Biochemist: The site on this bacterial histidine kinase is mostly helical, with oily and aromatic side chains lying among charged ones. How does an antibody cover the greasy parts without burying charges unpaired?

The target sequence is MKEQPNLNYIKELAGDDIDFENRFIAIVKEEFPVEKDTYVGYIEQELPRAASEIVHKLKHKFNILSMEGAYKFAVTYEERLREGNTEMDMDFRKILETIETYLKTI

The starting Fv is VH: QVQLVQSGAEVKKPGASVKVSCKASGYTDNYYRFNWMRQAPGQGLEWMGWILVYIDAGKYADKFQGRVTFTLDTSISTAYMELSRLRSDDTAVYYCARSDLFGRELDYWGQGTLVTVSS VL: DVVMTQSPLSLPVTLGQPASISCRSSQSLLTSQFGTRLHWYLQKPGQSPQLLIYKVSNRFSGVPDRFSGSGSGTDFTLKISRVEAEDVGVYYCMQVLGGRWTFGQGTKLEIK

The predicted pose of the binder on its target:
């Protein structure tokens, strides 16, 4: 079954507090594109250790968007990047594009 | 290792305010909450609310809405709880405790801060 | 608001005997995404509370296997298979629904 981003985690944390929910969503929408571009930049500069630090931030956004599978993938990738291994980049970028598309709809 | 250290005991008069600090150490990111609880002498634990470091926003228990304010100084990894218009029944030990965004709840607790409100 | 009700509030137990503490919520704690976020804490005399059991049945690191949790929906139980002197203190259940937290009243466990 294909995993899709959603707001279930944010809504559970916010409860009926819509201002809290909207603030949380706004921060994620503001930060994610910058982090995605930073990740891509570090990969293109062949800086896998720097990329691992951005993957650390991005994996938490995967959890915030209720993507447990993507989070687990990112935990593994973060460790591989610390070792200089970028082999998971293509699949990681697919996750980033899925989230990017989703964030535009909300 | 995560550690929470609170400010020292306070004695206050009715009508005053108190501000308790909670300094966190051992964190590597900002995806966690500071939770605030209190415990009156001989009584149970009472949740006052939390503040999420990541978005600098939180939630207050209804009982304390309008009297309590949570703030952060992220440069020193410290949260503050300020309780205003103190009454004698606000005498309690005040605790901070952390929960991370995705897992364990209240897994690390501060040592507690006794606030005594007396005339 | 979710109300958490513990019973008994006072629990004298003979060393080596089992103990059981009940916690009931005023509404179901089941969530579609996050399971059942019902937790148990022990506050030993003169100490801050400490986490024992999280999400109904998971023992926190360092907690002896004589402690177990069970339950679902609105009814939850903490069991101690053989009470030891170090288990003395006040036990709290706690729920997290809709970002709002409530504790039970506490159960004071004492050795007879």

Structural biologist: We can compare variants, each against the best design so far, the baseline. All structures and binding effects here come from computation, with nothing measured. Numbering is sequential along each chain; antibody residues carry VH or VL, and the others are the target's.

Biochemist: The first trial takes VH Ile55 to Trp and VH Ala57 to Val. What do they touch?

Structural biologist: Both are in CDR-H2. The isoleucine lies against Phe20, Phe24 and Ile27, its backbone hydrogen bonding to Arg23, and the alanine meets Phe20. Predicted binding is about unchanged, so the baseline stays. Valine keeps Phe20, while tryptophan trades Phe20 and Arg23 for Ile64 and a bond to Glu31. VH Tyr31 loses its Lys61 bond, so gains and losses may cancel.

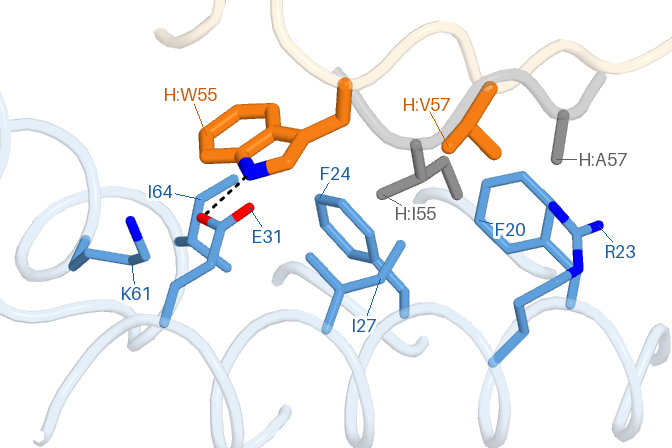
VH Ile55 to Trp and VH Ala57 to Val near Phe20, Phe24 and Glu31, with old side chains gray, new ones orange and target residues blue. The close-ups each come from a single predicted structure, whose polar contacts are dashed; the text counts only contacts that most of the models share.

Biochemist: What about VH Tyr31 to Ser?

Structural biologist: This CDR-H1 tyrosine rests on His60 and Ile64 and hydrogen bonds to Lys61. The variant ranks worse. Serine makes no lasting contact, probably because it is too short to reach that helix.

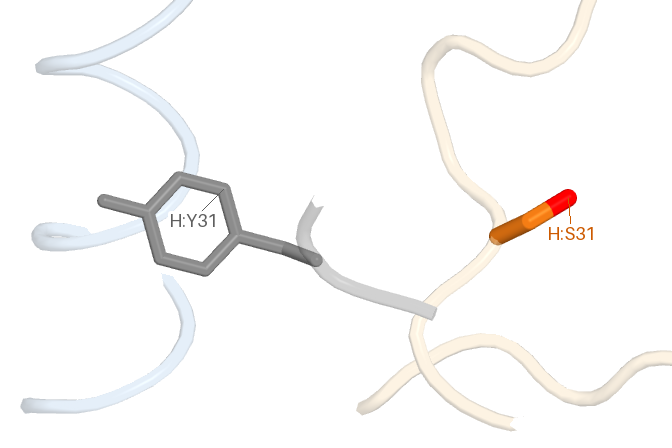
VH Tyr31 to Ser, with the old binder laid onto the new pose.

Biochemist: And VH Ala57 to Gly?

Structural biologist: That removes the methyl group beside Phe20. Predicted affinity holds about level, and alanine stays. Glycine only grazes the ring, suggesting that this small contact contributes little.

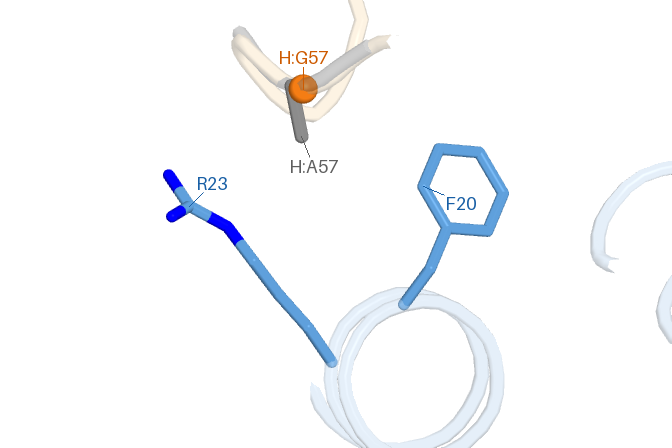
VH Ala57 to Gly beside Phe20 and Arg23.

Biochemist: How does VH Tyr31 to Ala fare with VL Gly98 to Ser?

Structural biologist: The tyrosine engages His60, Lys61 and Ile64, and the CDR-L3 glycine bonds through its backbone to Glu12. This pair is predicted to bind far worse. Serine preserves the backbone bond, but alanine scarcely reaches His60, making the missing ring the likelier cause.

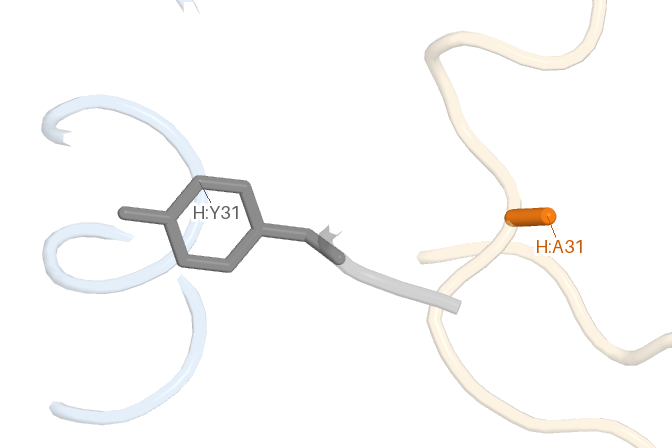
VH Tyr31 to Ala, with the old binder superimposed on the new pose.

Biochemist: Suppose VL Gly98 to Ser comes with VH Tyr31 to Phe instead?

Structural biologist: The same contacts are at stake. It ranks about level with the baseline, which stays. Phenylalanine covers His60 and Ile64 without bonding to Lys61, and serine still bonds to Glu12. So the serine appears tolerable, and the ring seems to matter more than its hydroxyl.

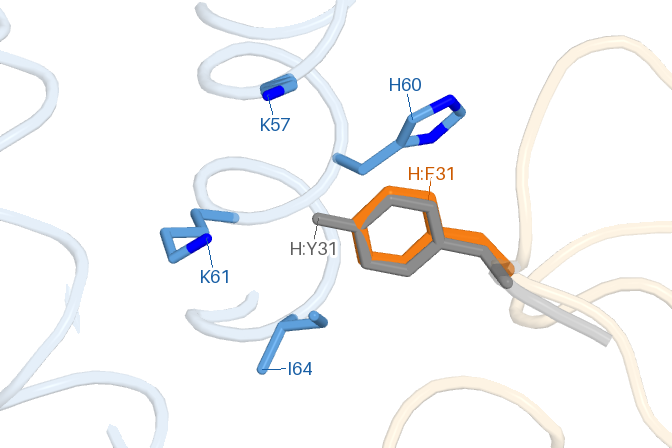
VH Tyr31 to Phe among Lys57, His60, Lys61 and Ile64.

Biochemist: What of VH Gly58 to Lys with VL Gly98 to Tyr?

Structural biologist: The first glycine brushes Phe20, and the second has that Glu12 bond. Predicted affinity falls. Neither new residue holds on to the target, and VH Trp50 loses Leu13. The added bulk may disturb the fit, though either substitution could be responsible.

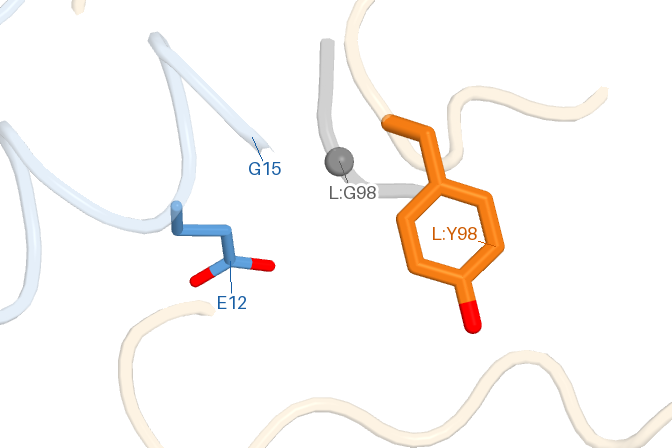
VL Gly98 to Tyr near Glu12 and Gly15.

Biochemist: Take VH Leu52 to Ile, VH Lys59 to Trp and VL Leu97 to Lys.

Structural biologist: VH Leu52 sits against Phe24, VH Lys59 touches Ala14 and bonds to its backbone, and VL Leu97 skims Glu12. The result is expected to be a weaker binder. Isoleucine shifts to Leu13 and Phe20, tryptophan touches Ala14 without the bond, and the new lysine finds no partner. VH Leu101 also loses Tyr9. Lost hydrogen bonds may contribute, but no substitution is isolated.

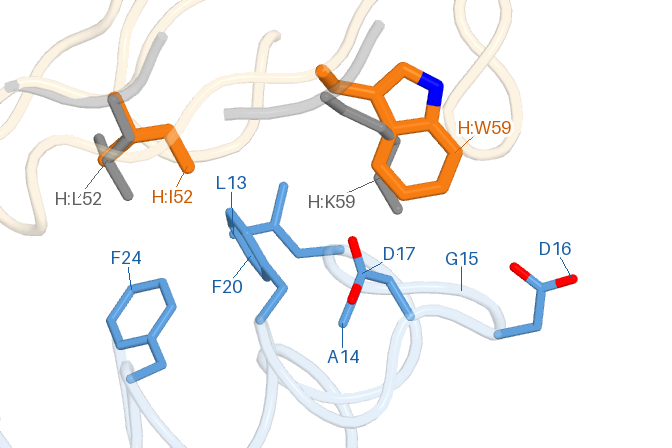
VH Lys59 to Trp and VH Leu52 to Ile around Leu13, Ala14, Phe20 and Phe24.

Biochemist: And VL Phe34 to Tyr with VL Gly99 to Leu?

Structural biologist: The CDR-L1 phenylalanine contacts Asn8, Tyr9 and Glu12, while the glycine bonds to Glu12, backbone to backbone. Predicted binding is improved, and this becomes the baseline. Tyrosine bonds to the backbone of Tyr9, and leucine exchanges the glycine's bond for nonpolar contact with Leu13. Either could help in this setting.

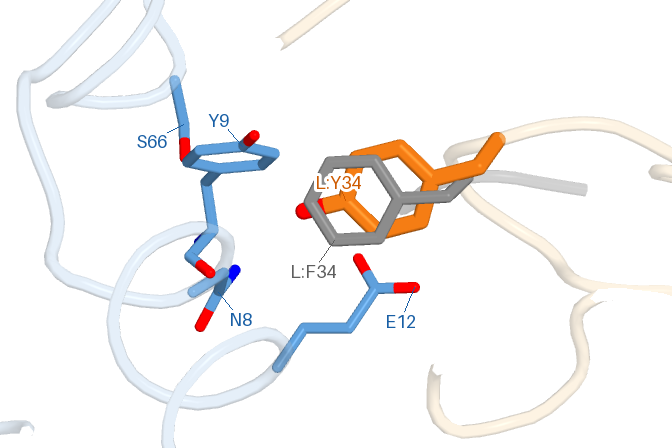
VL Phe34 to Tyr with Asn8, Tyr9, Glu12 and Ser66.

Biochemist: What happens with VH Thr28 to Ser, VH Asp29 to Glu and VH Asp56 to Leu?

Structural biologist: The threonine has no stable contact, VH Asp29 hydrogen bonds to His56, and VH Asp56 hardly meets Arg23. Predicted affinity falls sharply. Serine remains unengaged, glutamate bonds to His56 and His60, and the leucine backbone bonds to Arg23. These contacts do not explain the drop.

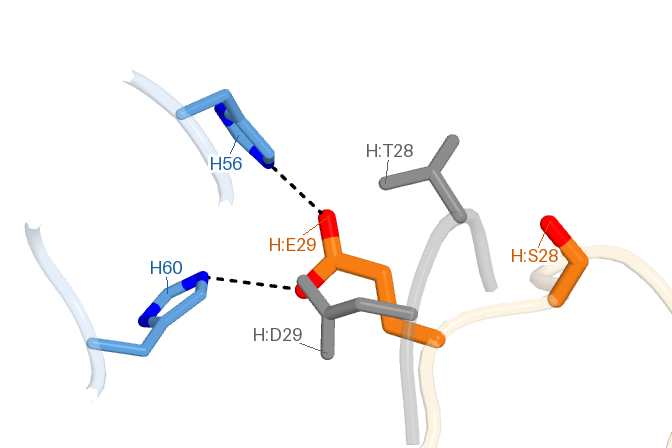
VH Asp29 to Glu and VH Thr28 to Ser near His56 and His60.

Biochemist: Consider VH Leu52 to Tyr, VH Ile55 to Asp and VH Gly58 to Phe.

Structural biologist: Between them, the leucine and isoleucine cover Phe20, Phe24 and Ile27, with the glycine at the edge of Phe20. The variant ranks far worse. Its placement is too uncertain for reading contacts. A charge against that oily patch is plausibly costly, but the two added rings might also crowd it.

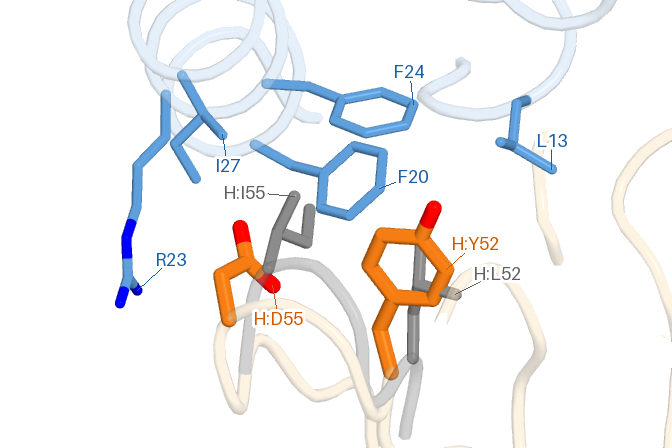
VH Ile55 to Asp and VH Leu52 to Tyr with Phe20, Phe24 and Ile27.

Biochemist: What about VH Arg33 to Phe?

Structural biologist: This CDR-H1 arginine makes only glancing contact with Leu13. The variant is predicted to bind better and becomes the baseline. Phenylalanine settles against Leu13, which probably suits a nonpolar ring better than a charged group. Elsewhere, Glu12 gains a salt bridge with VH Arg104 and a backbone bond from VL Gly98.

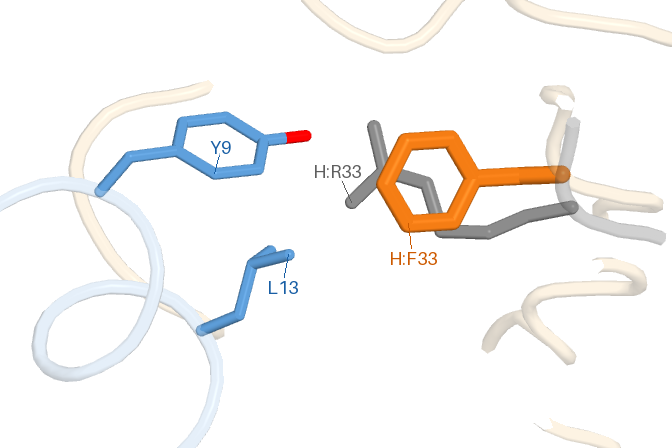
VH Arg33 to Phe beside Tyr9 and Leu13.

Biochemist: Then VL Thr31 to Asn, VL Tyr34 to Phe and VL Val96 to Ser?

Structural biologist: Only the tyrosine has steady contacts, now lying on Tyr9 and bonding to Ser66. Predicted affinity rises, and all three carry forward. Asparagine hydrogen bonds to Glu12, phenylalanine meets Tyr9 and Asn63, and serine stays off the target. VH Phe102 gains His60 and Ile64, while VL Arg37 loses its Glu12 salt bridge. The benefit may lie in this broader rearrangement.

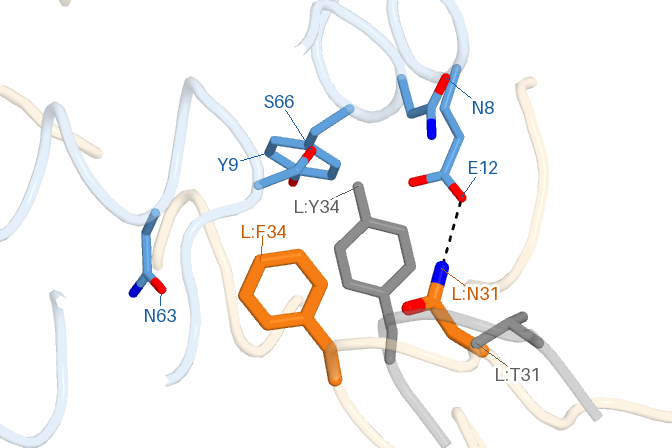
VL Tyr34 to Phe and VL Thr31 to Asn near Tyr9, Glu12, Asn63 and Ser66.

Biochemist: How does VH Phe102 to Gln compare?

Structural biologist: This CDR-H3 ring nestles among Tyr9, His60, Asn63 and Ile64. Predicted binding is essentially unchanged, so phenylalanine remains. Glutamine touches Asn63 and Tyr71 and hydrogen bonds to Glu68, perhaps compensating for the lost aromatic packing.

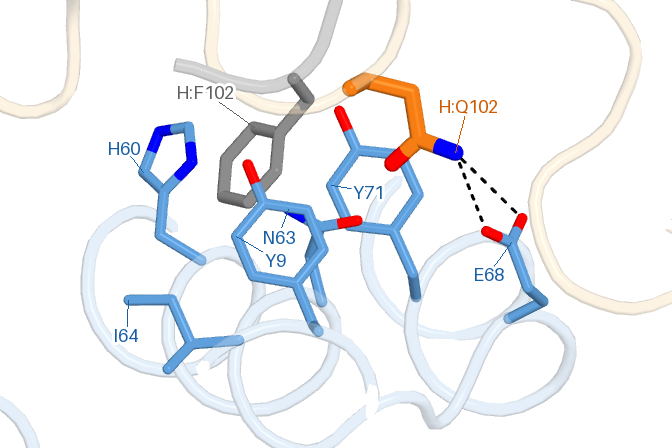
VH Phe102 to Gln among Tyr9, His60, Asn63, Glu68 and Tyr71.

Biochemist: And VL Arg37 to Tyr with VL Leu99 to Gly?

Structural biologist: The arginine now just brushes Tyr9, and the leucine contacts Leu13 and Gly15. This is expected to be a stronger binder and becomes the baseline. Both new residues touch the target only lightly. VL Gly98 regains its Glu12 bond as VL Asn31 loses its own. Glycine may let the loop relax, or shedding an unpaired charge may help; the trial cannot separate them.

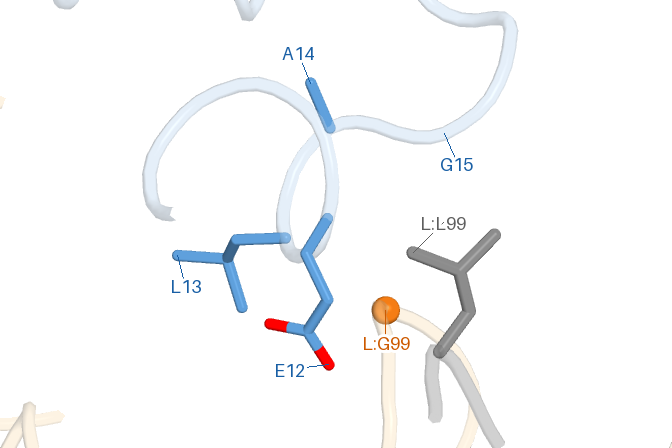
VL Leu99 to Gly alongside Glu12, Leu13, Ala14 and Gly15.

Biochemist: What of VH Ile55 to Thr, VH Leu101 to Phe and VH Phe102 to Glu?

Structural biologist: The isoleucine covers Phe20, Phe24 and Ile27. Both CDR-H3 residues touch Tyr9 and Ile64, and the phenylalanine also meets His60 and Asn63. Predicted binding is reduced. Threonine loses Phe20, VH Phe101 adds Phe24, and glutamate bonds to His60 and Asn63 but leaves Tyr9 and Ile64. Lost nonpolar cover, or the cost of stripping water from a carboxylate, could outweigh the gains.

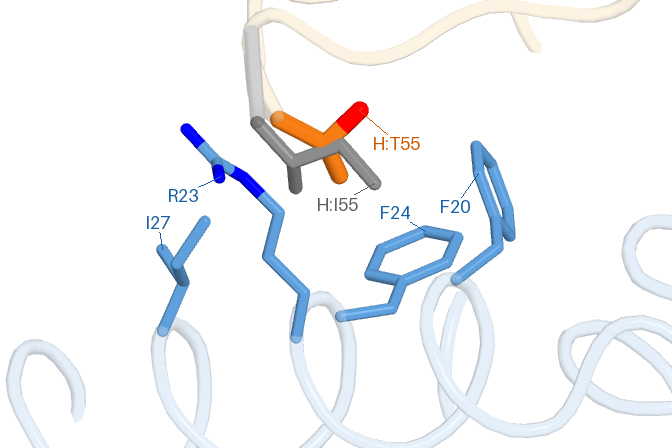
VH Ile55 to Thr with Phe20, Arg23, Phe24 and Ile27.

Biochemist: Take VH Phe33 to Leu with VL Asn31 to Arg.

Structural biologist: The ring rests on Leu13, and the asparagine grazes Glu12. The pair ranks worse. Neither replacement keeps a stable contact, and VL Gly98 loses its Glu12 bond. Uncovering Leu13 fits the earlier result at VH position 33, though the arginine may contribute too.

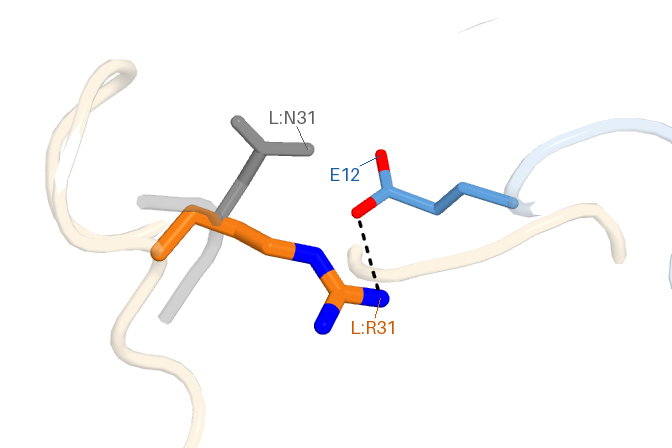
VL Asn31 to Arg near Glu12.

Biochemist: And VH Gly58 to Trp?

Structural biologist: The glycine is at the fringe of Phe20. The variant ranks about the same and is not carried forward. Tryptophan also scarcely touches Phe20, so its bulk probably lies outside the interface.

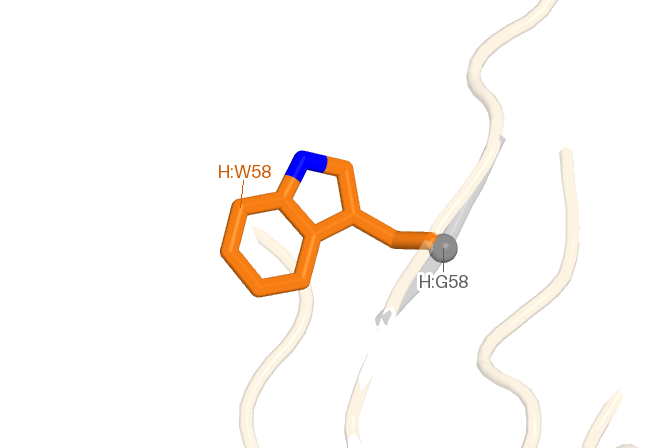
VH Gly58 to Trp in close-up.

Biochemist: Which design ranks best overall?

Structural biologist: The one carrying VH Arg33 to Phe, VL Thr31 to Asn, VL Arg37 to Tyr and VL Val96 to Ser. It is predicted to bind far better than the start, with a confidently modelled interface.

Its sequence is VH: QVQLVQSGAEVKKPGASVKVSCKASGYTDNYYFFNWMRQAPGQGLEWMGWILVYIDAGKYADKFQGRVTFTLDTSISTAYMELSRLRSDDTAVYYCARSDLFGRELDYWGQGTLVTVSS VL: DVVMTQSPLSLPVTLGQPASISCRSSQSLLNSQFGTYLHWYLQKPGQSPQLLIYKVSNRFSGVPDRFSGSGSGTDFTLKISRVEAEDVGVYYCMQSLGGRWTFGQGTKLEIK

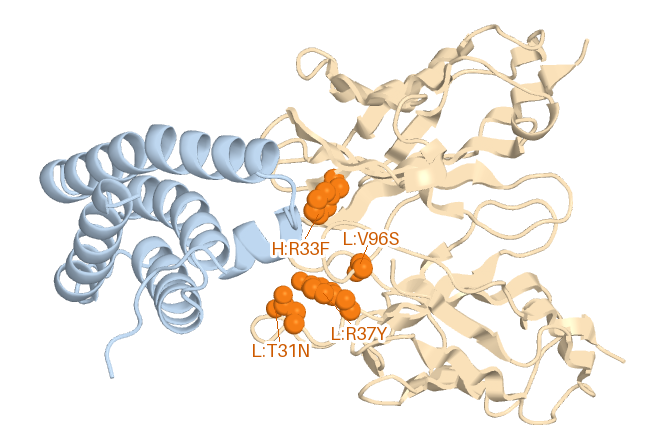
The whole final complex, with the target pale blue, the binder pale orange and side chains that differ from the start as orange spheres.

Biochemist: So what does this target want from a binder?

Structural biologist: The predictions favor aromatic rings at VH position 31, against His60 and Ile64, and at VH position 33, against Leu13. They also favor nonpolar cover over Phe20, Phe24 and Ile27, shared among VH Trp50, VH Leu52, VH Tyr54 and VH Ile55. VH Leu101, VH Phe102 and VL Phe34 surround Tyr9, although glutamine is tolerated at VH position 102.

The target's charges get polar partners: VH Tyr54 for Glu31 and Lys61, VH Lys59 for Asp17, and VH Arg104 and the backbone of a small residue at VL position 98 for Glu12.

The clearest thing to avoid is a small side chain at VH position 31. Acids at VH positions 55 and 102 and bulk at VL position 98 also look unfavorable, though those predictions come only from combined substitutions.